Shaping a minibinder against a bacterial prenyltransferase

This site on a prenyltransferase from Pseudomonadota sets oily helical surfaces beside charged and polar side chains. A binder must cover nonpolar groups without stripping water from charges it cannot pair. All structures and outcomes here are computed rather than measured, each effect coming from a comparison of predicted interfaces.

The target sequence is: MPTPSTNDLPLAVDLDGTLIRTDVFARQLLSFVAREPWRVPQLLVWFARGRAYVKARLAGYAPDPATLPYDERVLAWLQAERARGRTIVLASASDRRAVEAVAAHVGVFDAVFASDGRTNLKARRKAEALKAAFPQGFVYAGNESADLAVWEAAAGVVLVNCDPALARKCRSRFAIECSFPR

The starting minibinder, 72 residues long, is: MSRFRLYNPSVRRSLLRLLLSLYRAMRSDGDDDDEEAVDARFFGEFLAAYPEDRAFVAEFARAFRRAFRRRR

In silico complex, binder last:
Amino acid sequence: MPTPSTNDLPLAVDLDGTLIRTDVFARQLLSFVAREPWRVPQLLVWFARGRAYVKARLAGYAPDPATLPYDERVLAWLQAERARGRTIVLASASDRRAVEAVAAHVGVFDAVFASDGRTNLKARRKAEALKAAFPQGFVYAGNESADLAVWEAAAGVVLVNCDPALARKCRSRFAIECSFPR
Amino acid sequence: MSRFRLYNPSVRRSLLRLLLSLYRAMRSDGDDDDEEAVDARFFGEFLAAYPEDRAFVAEFARAFRRAFRRRR
Repeated sequence: MPTPSTNDLPLAVDLDGTLIRTDVFARQLLSFVAREPWRVPQLLVWFARGRAYVKARLAGYAPDPATLPYDERVLAWLQAERARGRTIVLASASDRRAVEAVAAHVGVFDAVFASDGRTNLKARRKAEALKAAFPQGFVYAGNESADLAVWEAAAGVVLVNCDPALARKCRSRFAIECSFPR
Repeated sequence: MSRFRLYNPSVRRSLLRLLLSLYRAMRSDGDDDDEEAVDARFFGEFLAAYPEDRAFVAEFARAFRRAFRRRR
């Protein structure tokens, strides 16, 4: 192959707002309070310990991956890319246990990059982890302005459910592989 | 059904206010510019989980935005 396409590079896909149309942390938070409202003071103590700690403590309140509102266009795309032999990873700031459960349910991911109880894998930290794993380059699929730090480190960009202003900014700045508008 | 409906309106507003504050704290990585987007996301997630509370949440969201400006 004389010139590899960016479409052949590993594909890193965000979870919240990208693969699914919802936010796992919001679901965990609401589930915790709905099930155990008397433990809200404990939740406050956990928040004082940091974001990664809170996410780890709420890992047991993640929704069943089978019930999540997956973006069917993104799923169909990922299945097609997997069939082409592309490396696909799930890269999320959510706690590893929730991310691994989603990855196992969907079944197209070669690896998971996620937060653990000490590290919140978001923005620059996510970009650094993906660069370290894929020094040849990677393509990143995201949905919001926090993903700009990762997109700046990527060789290609996929836009999912982005607001119009962010989408215009990305089209002017980055090589867009594809887009899934609202 | 959510047990959230069983609280009187004052307690429900206080709890919702607290949860929104915690959600904002989790979503903010040192950037305060997107508070309205973060709030909208939280209310959307709440309504997905508790659709029976739609009228209450809509009323709260409008009142909260007017009463709690960013200068707080």

The binder meets the site mainly through its first two helices and the loop between them. Each candidate is compared with the reference, the best design so far, and its swaps are carried forward only if it becomes the new reference.

The first candidate changes binder leucines 18 and 22 to phenylalanine, and the modelled interface improves. Both lie in the first helix. Position 18 keeps target Leu44 and adds Val40, while position 22 keeps target Leu43 and Phe47 and trades Leu44 for Leu29 and Val54. The larger rings probably fill this nonpolar surface better, though their contributions cannot be separated. This candidate becomes the reference.

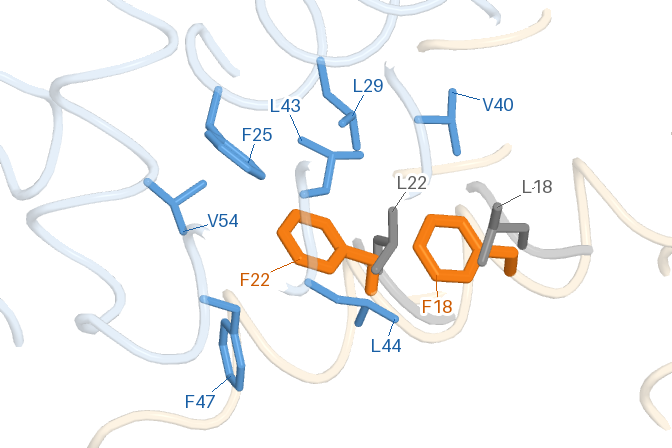
Leucines 18 and 22 to phenylalanine, with old side chains gray, new ones orange and target residues, including Val40, Leu44 and Phe47, blue. Each close-up shows one of several predicted models, with close polar atoms joined by dashes; the description keeps to bonds found in a majority of the models.

Swapping phenylalanine 22 to methionine, methionine 26 to glutamate, aspartate 29 to tryptophan and glutamate 45 to glutamine is expected to hurt badly. No reliable binding arrangement emerges. In the reference, binder Met26 lies among target Phe25, Phe47, Arg51, Val54 and Lys55, while binder Asp29 and Glu45 pair with target Arg125 and Arg27, respectively. Putting a charge in that pocket while removing both salt bridges is a plausible cause.

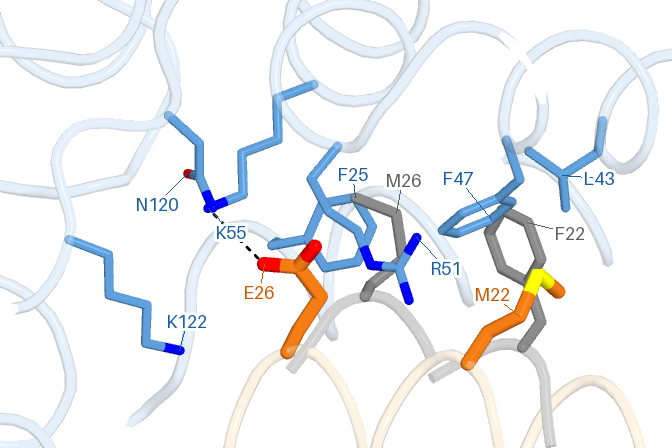
Methionine 26 to glutamate and phenylalanine 22 to methionine, with target Phe25, Phe47 and Lys55.

With phenylalanine 22 to valine and aspartate 32 to serine, the modelled interface deteriorates. Valine retains target Leu29 but no longer reaches Leu43, Phe47 or Val54, and binder Asp29 loses its salt bridge to target Arg125. Loop position 32 only grazes the target in either form, so the lost bulk at 22 is the likelier cause.

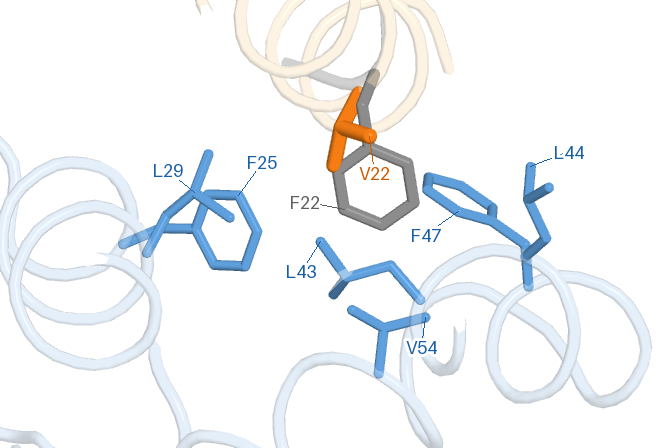
Phenylalanine 22 to valine, with target Leu29, Leu43, Phe47 and Val54.

Changing leucine 19 to lysine and phenylalanine 46 to aspartate is predicted to be strongly deleterious, and the binder cannot be placed with confidence. In the reference, binder Leu19 rests against target Leu29 and Val33, and binder Phe46, in the second helix, covers target Leu30. Such hydrocarbon neighbours presumably offer charged groups nothing to replace their water.

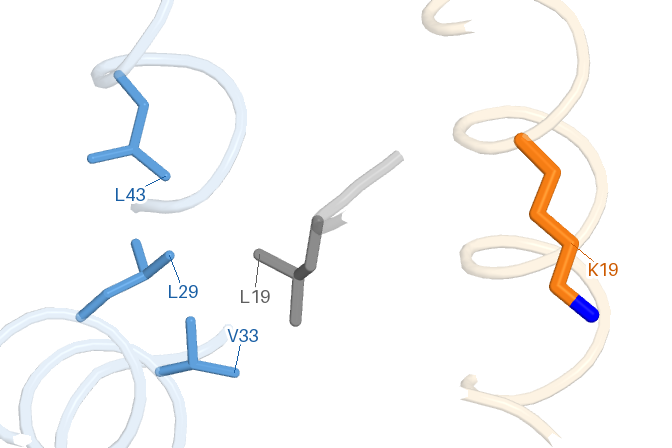
Leucine 19 to lysine, overlaid on the reference pose beside target Leu29, Val33 and Leu43.

The next candidate combines leucine 15 to tyrosine with methionine 26 to lysine, and the modelled interface deteriorates sharply. Its geometry is uncertain, leaving only the old contacts as a guide. Tyrosine may crowd target Val33 and Val40, while lysine would bring a positive charge close to target Arg51 and Lys55.

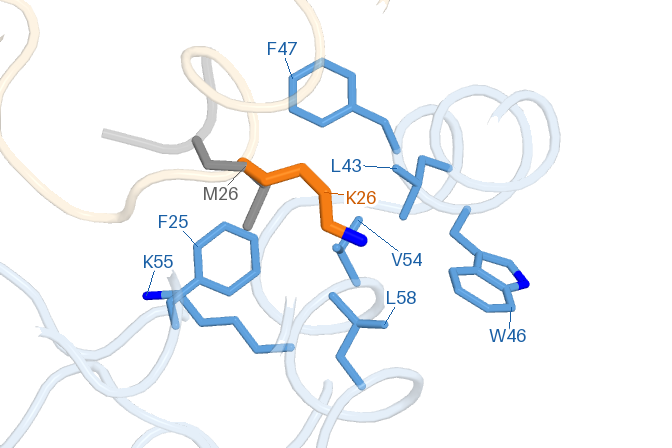
Methionine 26 to lysine, overlaid on the reference pose beside target Phe25, Phe47, Val54 and Lys55.

Together, phenylalanine 18 to isoleucine and methionine 26 to leucine are expected to hurt greatly. Position 18 loses target Leu44, position 26 loses target Lys55, and binder Asp29 parts from target Asn120 and Arg125. New contacts from binder Arg3 to target Ala34 and Arg35 do not compensate. Both swaps preserve nonpolar character, which suggests that shape matters too: branched leucine may fit less well than long, flexible methionine.

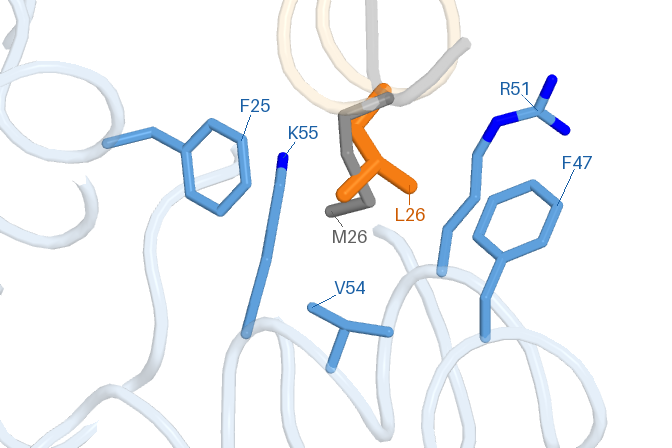
Methionine 26 to leucine, with target Phe25, Phe47, Arg51, Val54 and Lys55.

Pairing aspartate 32 to glutamine with glutamate 45 to methionine is predicted to be deleterious. Position 32 stays peripheral. In the second helix, methionine still lies against target Thr22, Asp23 and Ala26, but it lacks glutamate's hydrogen bonds to Thr22 and the Asp23 backbone and its salt bridge to target Arg27. Those polar links probably supply something that packing alone cannot.

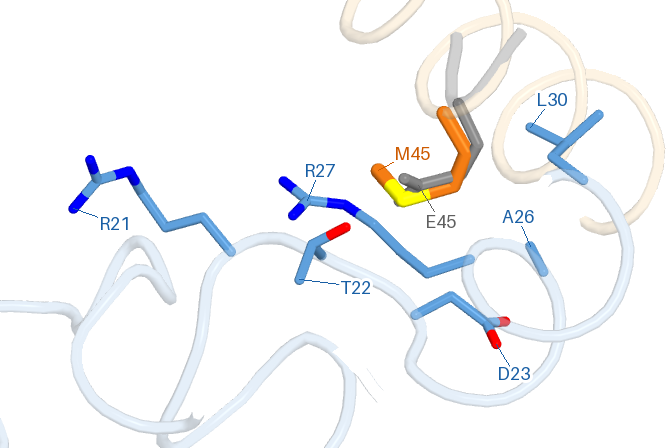
Glutamate 45 to methionine, with target Thr22, Asp23, Ala26 and Arg27.

When the swaps are leucine 19 to valine and aspartate 32 to proline, the modelled interface improves. Valine keeps target Leu29 and Val33 and adds Val40; proline makes no lasting contact but may stiffen the loop. Elsewhere, binder Ser2 and Arg3 gain hydrogen bonds to the backbone of target Ala34, while binder Arg41 loses a salt bridge to target Glu144. Either swap could be responsible, and both pass into the new reference.

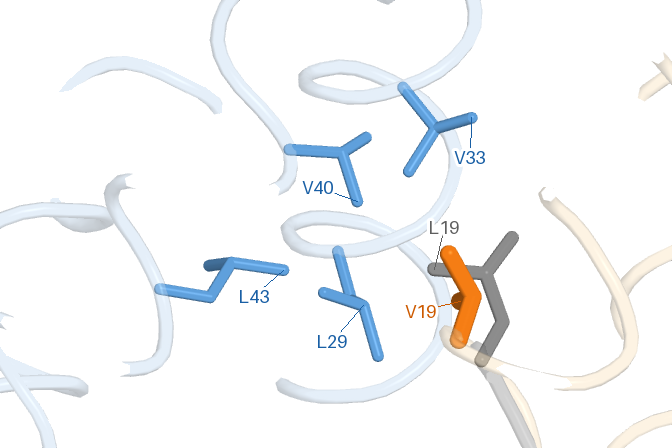
Leucine 19 to valine, with target Leu29, Val33 and Val40.

A candidate carrying serine 2 to methionine and phenylalanine 18 to methionine is predicted to be neutral. Position 2 gives up its hydrogen bond to target Ala34, and position 18 keeps target Val40 but leaves Leu43 and Leu44. These contacts appear dispensable, hinting that the earlier pairing of isoleucine 18 with leucine 26 suffered mainly at position 26.

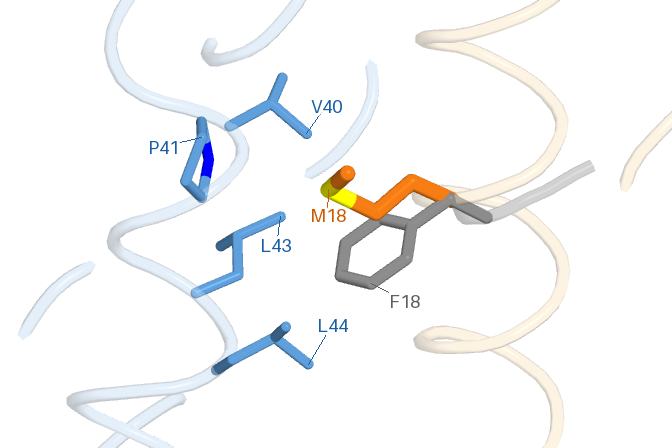
Phenylalanine 18 to methionine, with target Val40, Leu43 and Leu44.

Leucine 15 to isoleucine and phenalanine 43 to tyrosine leave the modelled interface essentially unchanged. Where leucine sits against target Val40, isoleucine only brushes Val33, Pro37 and Val40, and binder position 43 has no persistent partner either way. Binder Arg41 regains its salt bridge while Ser2 loses its hydrogen bond, perhaps an even exchange. The reference stands.

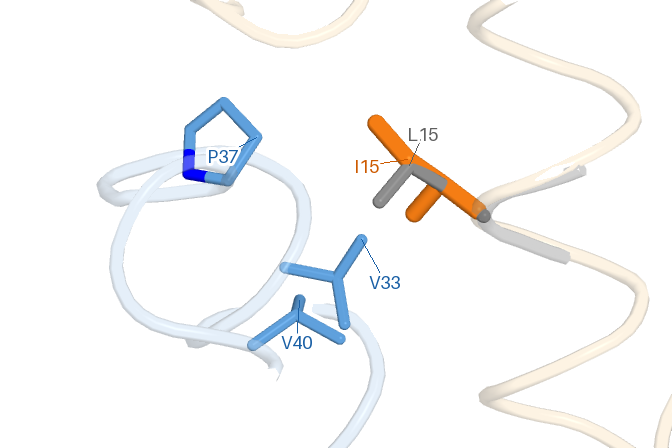
Leucine 15 to isoleucine, with target Val33, Pro37 and Val40.

The combination of arginine 3 to alanine, asparagine 8 to serine, leucine 15 to isoleucine and phenylalanine 46 to tyrosine is expected to help. In the binder's opening loop, alanine sheds contacts with target Arg35 and Trp38 but keeps Pro37 and the backbone hydrogen bond with Ala34. Binder Ser8 has no steady partner, Ile15 makes only glancing contact, and Tyr46 covers target Leu30 as phenylalanine does. The contacts do not explain the gain. All four swaps enter the reference.

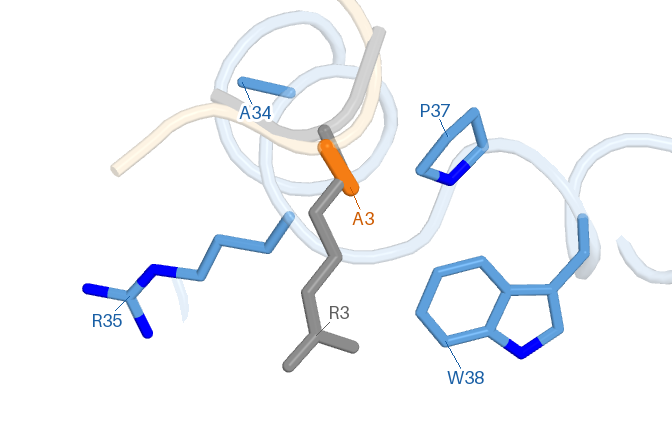
Arginine 3 to alanine, with target Ala34, Arg35, Pro37 and Trp38.

With valine 11 to glutamate, phenylalanine 22 to tyrosine, methionine 26 to glutamate and tyrosine 50 to phenylalanine, the modelled interface deteriorates severely. Binder Glu26 forms salt bridges with target Lys55 and Lys122 but abandons Phe47, Arg51 and Val54. Binder Tyr22 gains target Leu44 while losing Leu29 and Val54. Position 11 stays out of contact, and position 50 settles against target Ala34. New ion pairs apparently cannot repay the loss of central packing.

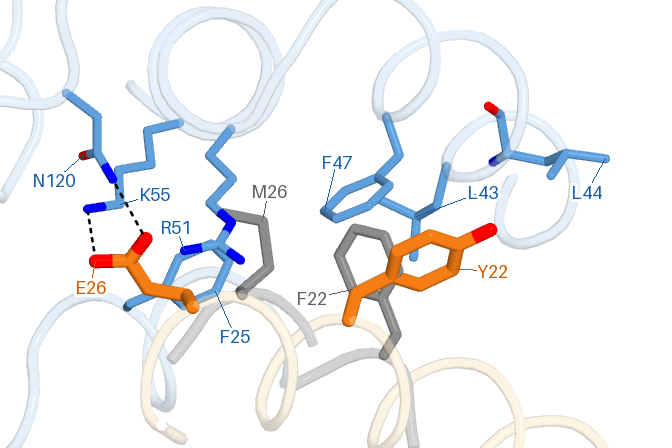
Methionine 26 to glutamate and phenylalanine 22 to tyrosine, with target Phe25, Leu44, Phe47 and Lys55.

Swapping aspartate 29 to phenylalanine and arginine 41 to lysine is predicted to be highly deleterious. In this reference, the loop aspartate pairs with target Arg51 and hydrogen bonds to Asn120; phenylalanine instead lies against target Lys122, Ala123 and Ala146. Position 41 loses target Asp23. The binder shifts, and its Glu35 and Asp39 now pair with target Arg51, suggesting that the aspartate at 29 helps hold it in register.

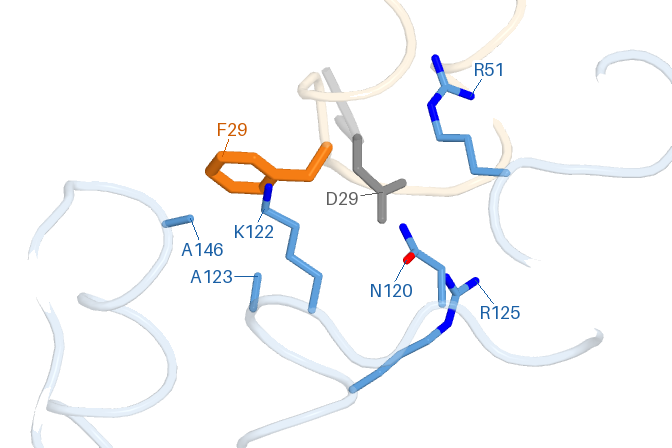
Aspartate 29 to phenylalanine, with target Arg51, Asn120, Lys122 and Ala146.

Alanine 3 to isoleucine, together with tyrosine 7 to glycine, is expected to hurt substantially. Isoleucine still touches target Pro37, but binder positions 4 and 7 lose that contact, and positions 3 and 4 lose their backbone hydrogen bonds with target Ala34. A branched side chain, a flexible glycine or both may unsettle the opening loop.

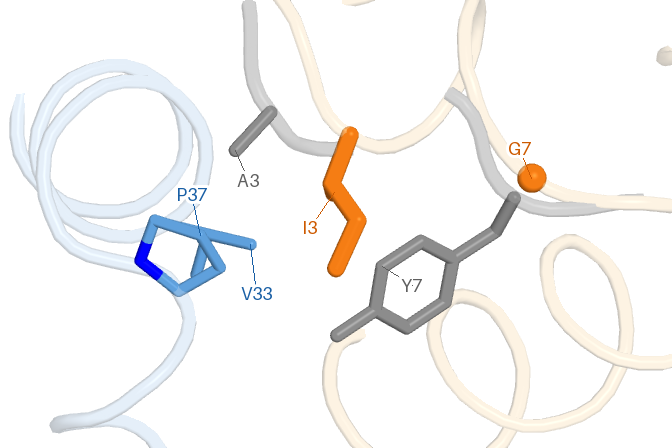
Alanine 3 to isoleucine and tyrosine 7 to glycine, with the old binder overlaid on the new pose near target Val33 and Pro37.

Another candidate changes valine 19 to leucine, phenylalanine 22 to tyrosine, methionine 26 to glutamine and serine 28 to alanine, and the modelled interface deteriorates greatly. It yields no trustworthy pose. Leucine 19 is tolerated in earlier references, and binder Ser28 only skims target Arg51, so suspicion falls on the polar groups introduced at 22 and 26, around target Phe47 and Val54.

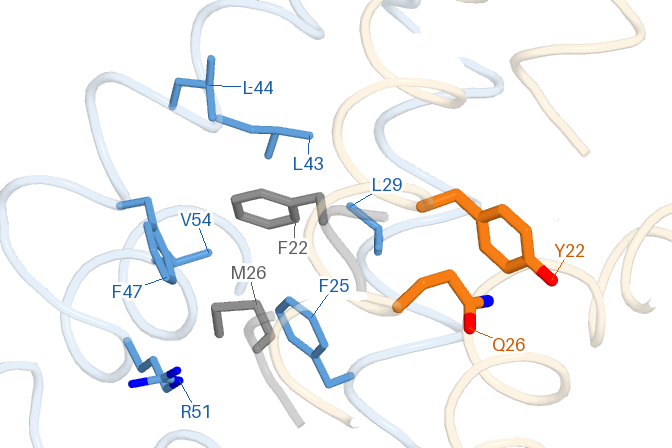
Methionine 26 to glutamine and phenylalanine 22 to tyrosine, overlaid on the reference pose beside target Phe25, Phe47 and Val54.

For aspartate 29 to serine with glutamate 45 to arginine, the predicted effect is strongly deleterious, and the binder's placement becomes uncertain. The original acids pair with target Arg51 and Arg27, respectively. Serine cannot form the first salt bridge, and arginine probably turns the second attraction into repulsion.

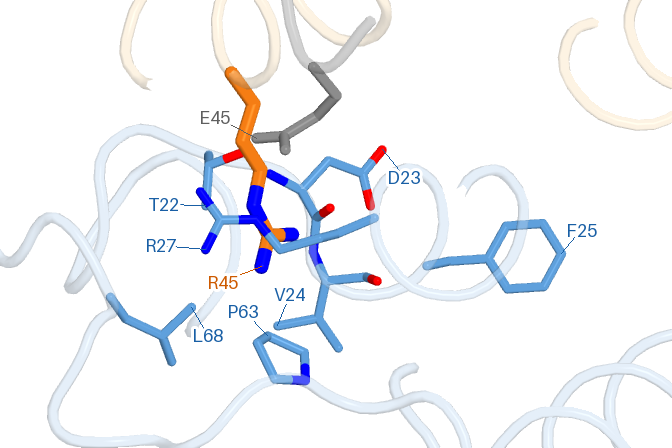
Glutamate 45 to arginine, overlaid on the reference pose beside target Thr22, Asp23 and Arg27.

Changing methionine 26 to arginine and arginine 27 to glycine is expected to hurt severely. No dependable complex is obtained. Arginine at 26 would bring charge into a largely nonpolar pocket with a positive rim. Glycine removes the side chain that pairs with target Asp23 and Glu144, and may also loosen the end of the first helix.

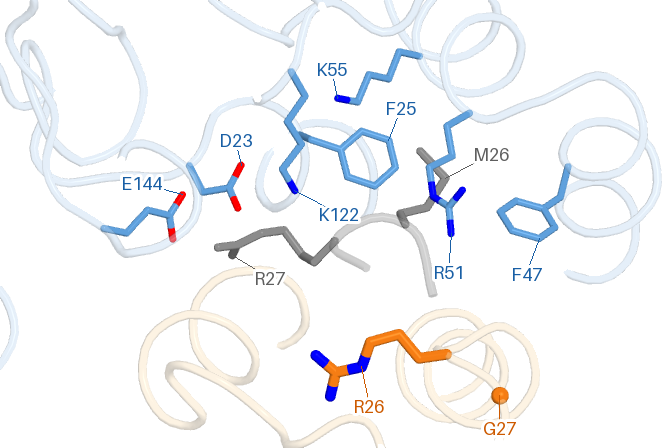
Methionine 26 to arginine and arginine 27 to glycine, overlaid on the reference pose beside target Asp23, Phe47, Lys55 and Glu144.

With isoleucine 15 to alanine and phenylalanine 22 to tyrosine, the modelled interface deteriorates sharply, and no convincing pose remains. The isoleucine touches the target only lightly, whereas the phenylalanine nestles among target Leu29, Leu43, Phe47 and Val54. An unpaired hydroxyl there would fit the poor showing of every candidate with tyrosine 22, although none tests that swap alone.

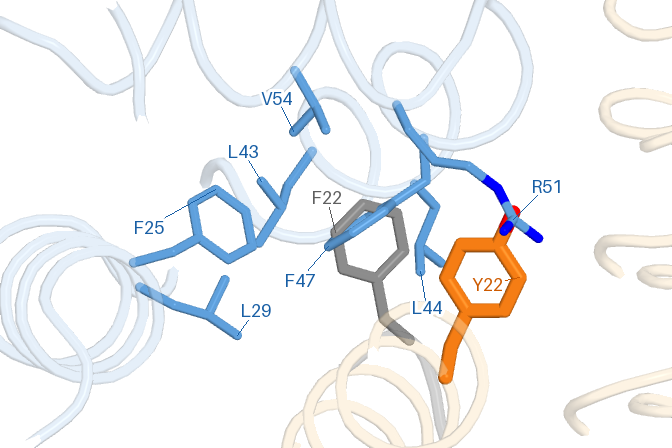
Phenylalanine 22 to tyrosine, with target Leu29, Leu43, Phe47 and Val54.

The best design overall is the standing reference, which differs from the start by Ala3, Ser8, Ile15, Phe18, Val19, Phe22, Pro32 and Tyr46. Its interface is confidently modelled and predicted to be far better than the starting one.

Its sequence is: MSAFRLYSPSVRRSILRFVLSFYRAMRSDGDPDDEEAVDARFFGEYLAAYPEDRAFVAEFARAFRRAFRRRR

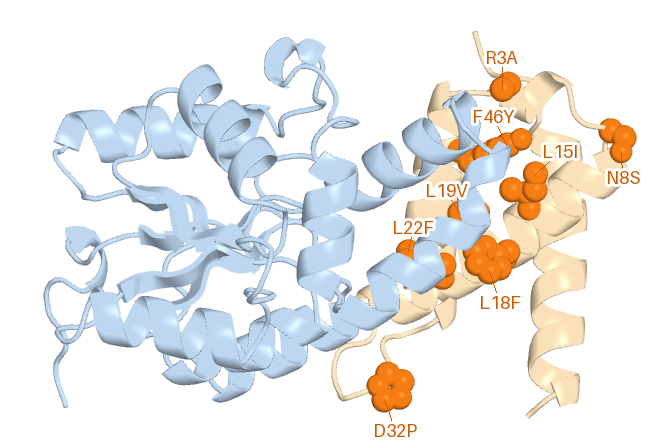
The final complex, with the target pale blue, the binder pale orange and side chains that differ from the start as orange spheres.

Against this target, the predictions favor a nonpolar helical face centred on binder Phe22 and Met26, which share target Phe47 and Val54. Position 22 appears to need a large ring without a hydroxyl, and position 26 a flexible, unbranched, uncharged chain. Every candidate replacing Met26 fares far worse, though always alongside other swaps. Nonpolar residues at 18 and 19 extend the face, with some latitude at 18, and aromatic rings at binder 42 and 46 cover target Leu30.

Around that core, the predictions favor matched polar partners: binder Asp29 for target Arg51 and Asn120, and binder Glu45 for target Thr22 and Arg27. The best model also sets binder Tyr23 and Arg27 against target Asp23, and holds the opening loop along target Ala34 and Pro37, with alanine at 3 and tyrosine at 7. The changes to avoid are charged or polar groups in the oily centre, a small side chain at 22, loss of the acids at 29 and 45, and swaps that pull the opening loop off the target backbone.